The binder, an antibody Fv, covers a patch of β-strands and neighbouring loops on a DUF1918 domain-containing protein, a surface where acidic and basic side chains lie among valines and threonines.

The target sequence is: MEAVELKQTIQLAVGDTLVSATGSVYEITKLARVGRGIRVHYVTEAGHAGRFTAAPDAVTRVRRSGSLQAA

The starting Fv is: VH: EVTLKESGPALVKPTQTLTLTCTFSGFSLSTSVIPMGWIRQPPGKALEWLANILSSGSKNYNPSLKNRLTISKDTSKNQVVLTMTNMDPVDTATYYCARVRTSRILVWGQGTMVTVSS VL: DIQMTQSPSSLSASVGDRVTITCLASEDIDQILAWYQQKPGKAPKLLIYAASYLQSGVPSRFSGSGSGTDYTLTISSLQPEDFATYYCQQARSLPITFGGGTKVEIK

Computed backbone of the complex, before any changes:
Amino acid sequence: MEAVELKQTIQLAVGDTLVSATGSVYEITKLARVGRGIRVHYVTEAGHAGRFTAAPDAVTRVRRSGSLQAA
Amino acid sequence: EVTLKESGPALVKPTQTLTLTCTFSGFSLSTSVIPMGWIRQPPGKALEWLANILSSGSKNYNPSLKNRLTISKDTSKNQVVLTMTNMDPVDTATYYCARVRTSRILVWGQGTMVTVSS
Amino acid sequence: DIQMTQSPSSLSASVGDRVTITCLASEDIDQILAWYQQKPGKAPKLLIYAASYLQSGVPSRFSGSGSGTDYTLTISSLQPEDFATYYCQQARSLPITFGGGTKVEIK
């Protein structure tokens, strides 16, 4: 089952996988508080690292943890 | 529980094409977007990444081997297949399939030893 | 390609010892580093991801640290089941590359 859930940025954890509206995948590698925002570091499936800063309550699309578990 | 099992020939002659199959249970490729990969390890040597097939269906290959490698999914059989052309004795190794994430290899198969010799 | 250099290549230690293994990347990998344990005849097992995050089911005596190019794996009190070869692995950029391994042996 392919599942995406919505999480606020403050709820993210290292190891979570973000999924963009276009289907791009970003694995979170580091989270840091920066002022009133959260800096999210990531790596893509193409092997590119990047980062962005978002408000703690900004909504993100996250691949659901355990969505690929065996019966 | 997700399990992975590699299958294929134990012995391959130089210049032949190796085809390895990774069969897994506990989830379905037709209903899941599961990145998978292949890694090899020559006897007594370090691990070498070969290829990934990504959640999007896109493929990444080790550039040192990219002209020789093909990775594909067969969702009807719950299998991922690796093909490697023009085998040489230096390709003798244990070949692992794996469930991967972008930055890490979560679950490894048991491995299958492939010997390349006349 | 990012080269990963592990040191030492082997070490001898006793049960109860604190063991430290280092991994040097040829360029900054921004903590996008994993550690694996491999016992003879077995597949590797993931221990640490993102430099310092413990994989589920891995004993807490294992820890990872580091930043930039320099990374370490520490076993705080070596147990009999920890005698194995350890590998680091970067995924900051493709191709994914591994260190040469560190064999931890009984003294």

All structures and binding effects described here come from computation, and none from experiment. Binder residues carry the prefix H: (heavy) or L: (light) and are numbered sequentially along each chain; target residues have no prefix.

At the start, CDR-H3 hydrogen-bonds to E27 on a strand, CDR-H2 meets the loop residue E45, and CDR-H1 reaches E2 and L68. The light chain covers V14, T29 and K30. Each mutant is made from, and compared with, the best design so far, called the parent.

L:Q31T, in CDR-L1, leaves predicted binding about the same. The glutamine only grazes K30, and the threonine is similarly peripheral to T29 and K30. Neither neutral side chain appears to contribute much, and the parent is kept.

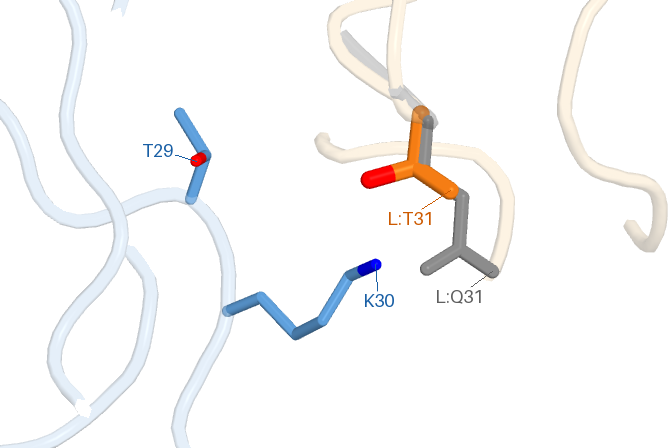
L:Q31T beside T29 and K30, with the old side chain in gray, the new one in orange and target residues in blue. The close-ups each come from a single predicted structure, whose polar contacts are dashed; a bond that most other predictions lack is treated as absent in the text.

H:R101H + L:I32L is a far poorer predicted binder. In the parent, H:R101 of CDR-H3 brushes T17 and E27, while L:I32 of CDR-L1 rests on T29. The mutant cannot be placed reliably on the target. Loss of positive charge near E27 or altered branching against T29 could be responsible.

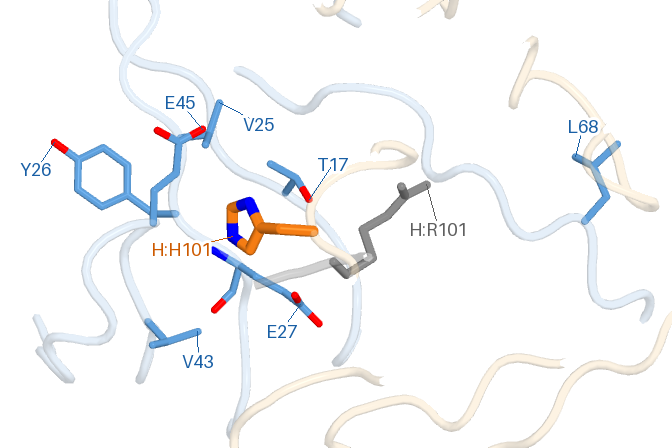
H:R101H among target residues including T17, E27 and E45.

H:T31F + H:S55R is predicted to impair binding severely. H:T31 in CDR-H1 originally shares a main-chain hydrogen bond with M1, and H:S55 in CDR-H2 hydrogen-bonds to E45. Both replacements are much larger and may crowd the interface, but no dependable model of the complex shows whether either does.

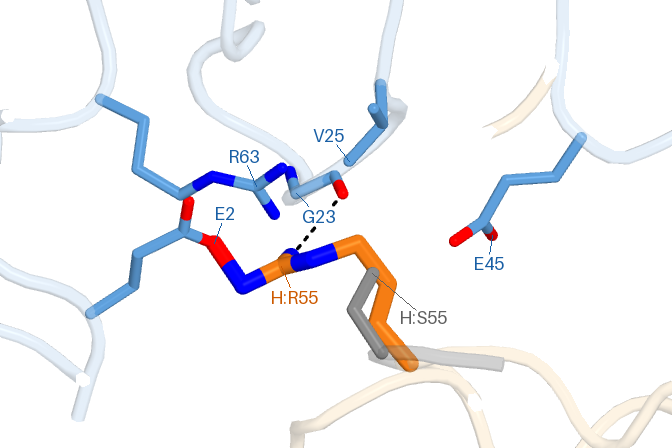
H:S55R with nearby E2, E45 and R63.

H:L54W is expected to enhance affinity and becomes the parent. This CDR-H2 side chain lies against E45 before and after, with the indole presumably offering a broader surface. Neighbouring contacts also shift. H:S55 loses its hydrogen bonds to E45, H:T102 trades packing on E27 for E45 and bonds to the V43 backbone, and L:L94 settles against G47.

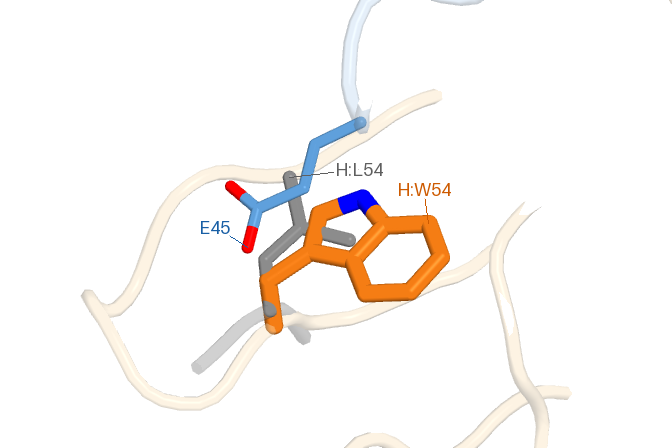
H:L54W next to E45.

With H:T102R, predicted affinity falls sharply. The CDR-H3 threonine hydrogen-bonds to E27 and the V43 backbone while nestling against V43, T44 and E45. The arginine mutant has no well-defined binding mode. Despite the nearby glutamates, the site probably has room only for a short polar side chain.

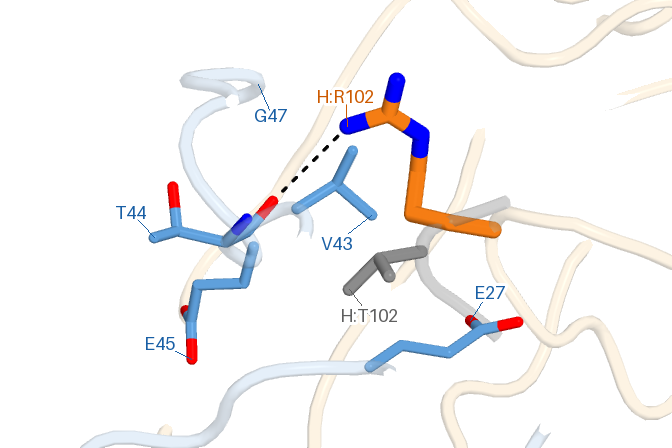
H:T102R with E27, V43, T44, E45 and G47.

L:I32F + L:L94Y is expected to reduce affinity greatly. The parent's L:I32 now contacts both T29 and V43, and L:L94 in CDR-L3 lies over A46 and G47. Aromatic rings may be too bulky for one or both sites, although the mutant's placement is too uncertain to tell.

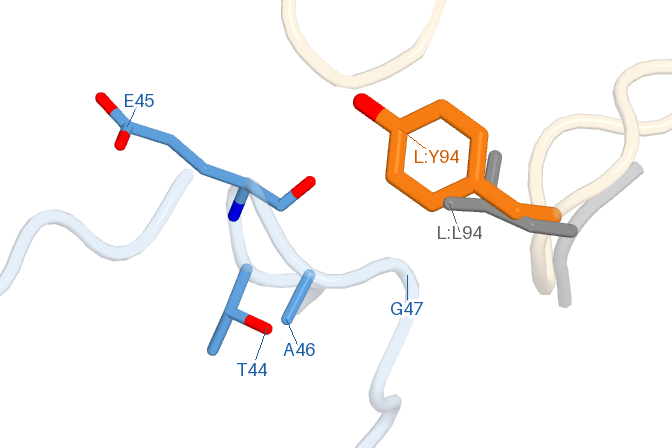
L:L94Y, overlaid on the parent's pose, with T44, E45, A46 and G47.

H:S103L gives a much poorer predicted binder. The CDR-H3 serine makes both main-chain and side-chain hydrogen bonds with E27, whereas the mutant yields no trustworthy complex. Leucine removes the hydroxyl and would put a branched, wholly nonpolar group beside a carboxylate, which is a plausible cost.

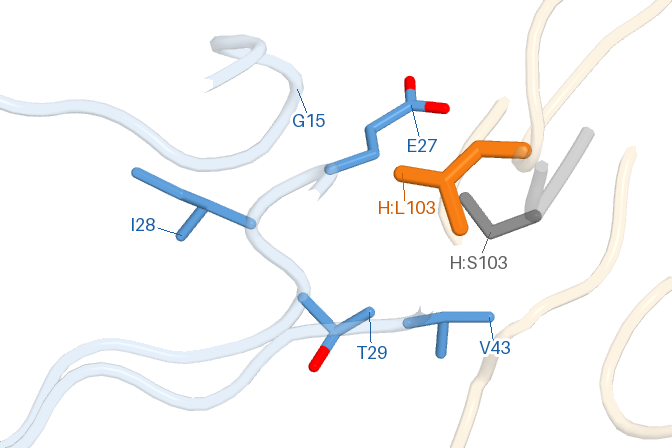
H:S103L with G15, E27, I28, T29 and V43.

H:S103H + L:Q31D is predicted to improve binding, and both edits are carried forward. The histidine gives up serine's bonds to E27 and leans on T29, while H:T102 regains its packing against E27. L:D31 packs against K30 and forms a salt bridge with it, where glutamine scarcely reached. The charge pairing is chemically favorable, but the gain cannot be assigned to either edit alone.

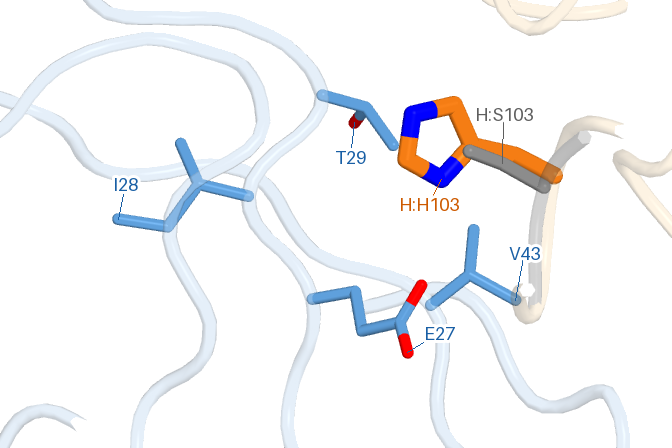
H:S103H with E27, I28, T29 and V43.

H:P35D produces a better predicted binder, which takes over as the parent. The CDR-H1 proline has no persistent contact with the target, but aspartate forms a salt bridge with R63. H:V33 also gains packing against E2 and R63, and H:S56 a hydrogen bond to E45. Together these seem to outweigh the closeness of the new carboxylate to the like-charged E45.

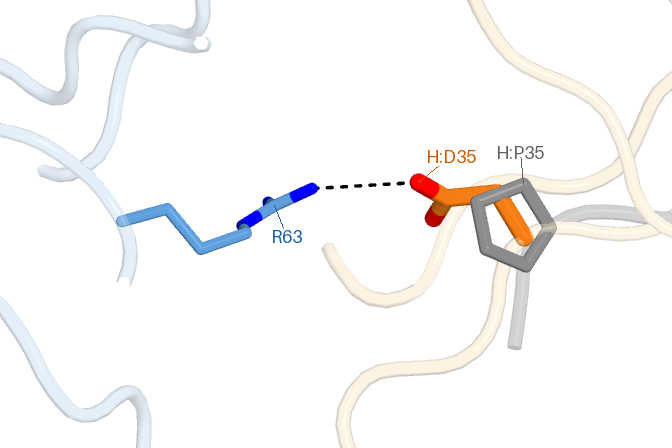
H:P35D beside R63.

L:Y53L is expected to reduce affinity. Either residue at this CDR-L2 position touches V14, but with leucine the framework residue L:Y49 loses its own contact there. The aromatic ring may help organize both side chains around the valine.

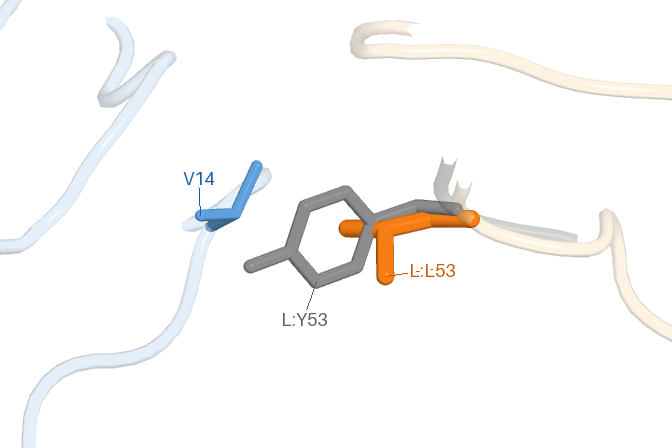
L:Y53L next to V14.

For L:I32L + L:L94H, the prediction is a large loss of affinity. L:L32 still lies against T29 and V43, and L:H94 keeps the G47 contact while adding packing against A46 and a hydrogen bond to its backbone. These contacts do not explain the loss.

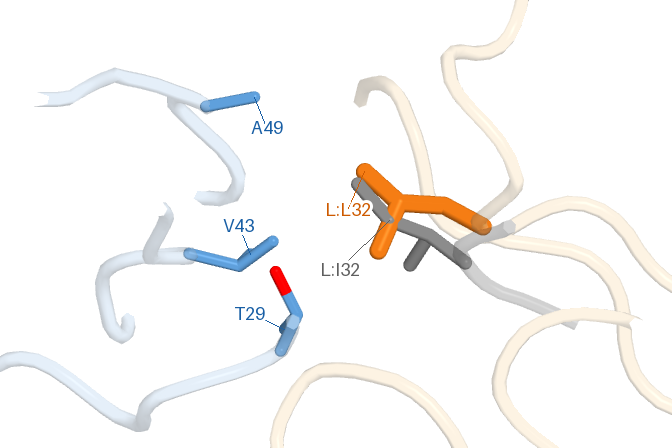
L:I32L with T29, V43 and A49.

L:D30Y is predicted to impair binding. The CDR-L1 aspartate forms a salt bridge with K30 and a hydrogen bond with the target's H41. Tyrosine finds no lasting partner, and the adjacent L:D31 stops packing against K30, suggesting that this site prefers a compact acidic group.

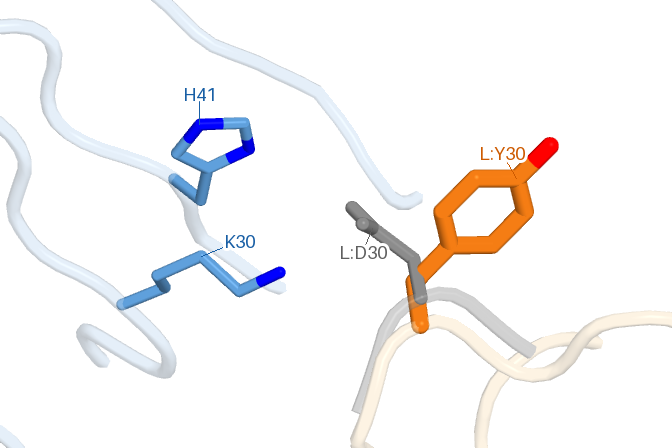
L:D30Y with the target's K30 and H41.

H:F27Y + L:A50R makes a far poorer predicted binder. In the parent, H:F27 of CDR-H1 sits against L68, and L:A50 of CDR-L2 lightly touches V14 and T29. No convincing arrangement emerges for the mutant. The added hydroxyl may suit L68 poorly, or arginine may bring unwelcome bulk and charge near K30.

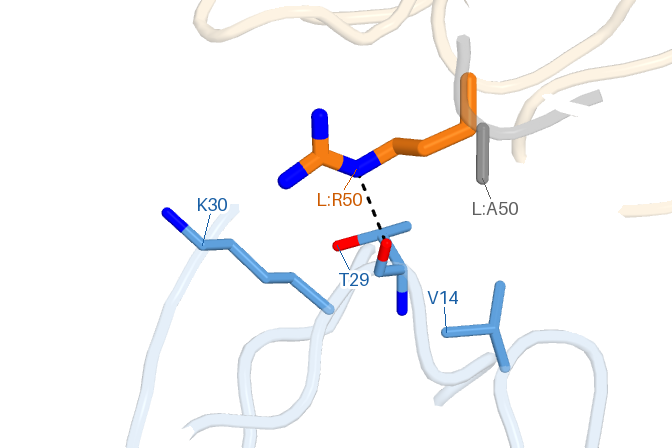
L:A50R with V14, T29 and K30.

H:W54N is expected to reduce affinity markedly. In the current parent, the tryptophan both covers E45 and hydrogen-bonds to its backbone. Asparagine retains only the packing, and the salt bridge from H:D35 to R63 also disappears. A new main-chain bond between H:S28 and Q69 apparently fails to compensate. The large ring may help position both heavy-chain loops.

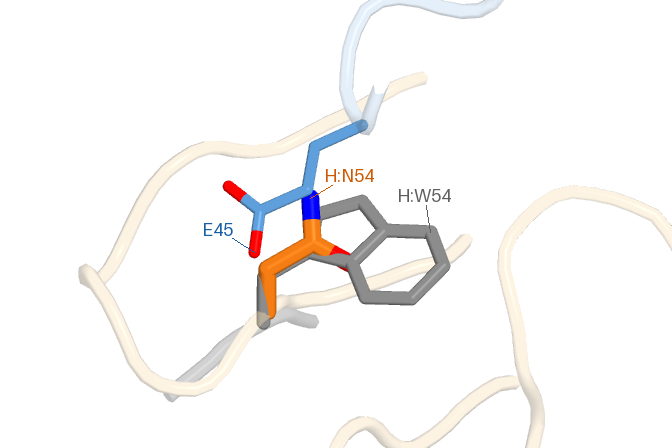
H:W54N next to E45.

H:S56R has essentially no effect on predicted binding, so the parent stands. At this CDR-H2 position, serine's hydrogen bond to E45 gives way to a salt bridge, and arginine also touches G23 and bonds to its backbone. The cost of ordering and desolvating a long charged side chain may cancel these gains.

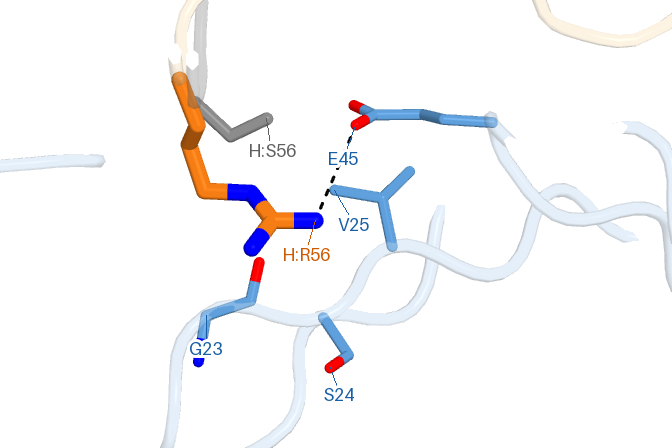
H:S56R with G23, S24, V25 and E45.

The best design overall carries H:P35D + H:L54W + H:S103H + L:Q31D. It is a far better predicted binder than the starting Fv, although its interface is modelled with only moderate confidence.

Its sequence is: VH: EVTLKESGPALVKPTQTLTLTCTFSGFSLSTSVIDMGWIRQPPGKALEWLANIWSSGSKNYNPSLKNRLTISKDTSKNQVVLTMTNMDPVDTATYYCARVRTHRILVWGQGTMVTVSS VL: DIQMTQSPSSLSASVGDRVTITCLASEDIDDILAWYQQKPGKAPKLLIYAASYLQSGVPSRFSGSGSGTDYTLTISSLQPEDFATYYCQQARSLPITFGGGTKVEIK

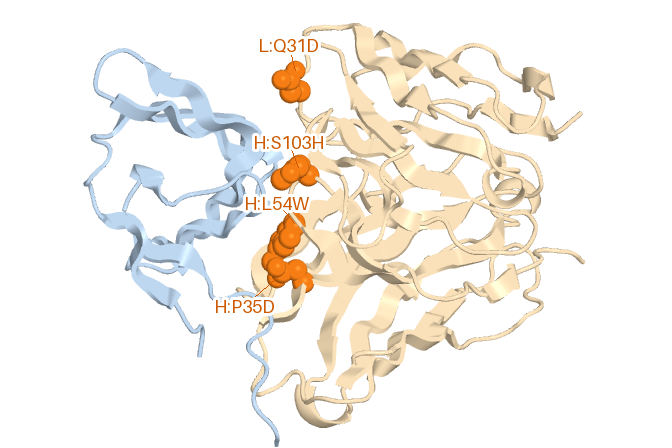
The final complex, with the target in pale blue, the binder in pale orange and side chains that differ from the start as orange spheres.

Against this target, the predictions favor a short hydrogen-bonding residue, H:T102, fitted among E27, V43 and T44, and a large aromatic, H:W54, over E45. They also favor acidic side chains facing the basic residues, with H:D35 at R63 and L:D30 at K30. L:D31 at K30 and H:H103 on T29 are supported only as a pair. At V14, the aromatic L:Y53 is preferred to leucine. L:I32 and L:L94 are reasonably left alone, since every mutant altering either is a much poorer predicted binder, though neither is changed in isolation.

The predictions disfavor arginine in place of H:T102, leucine at H:103, a small polar replacement for H:W54 and a bulky neutral one for L:D30. Extra contacts alone, such as those of arginine at H:56, do not ensure higher predicted affinity.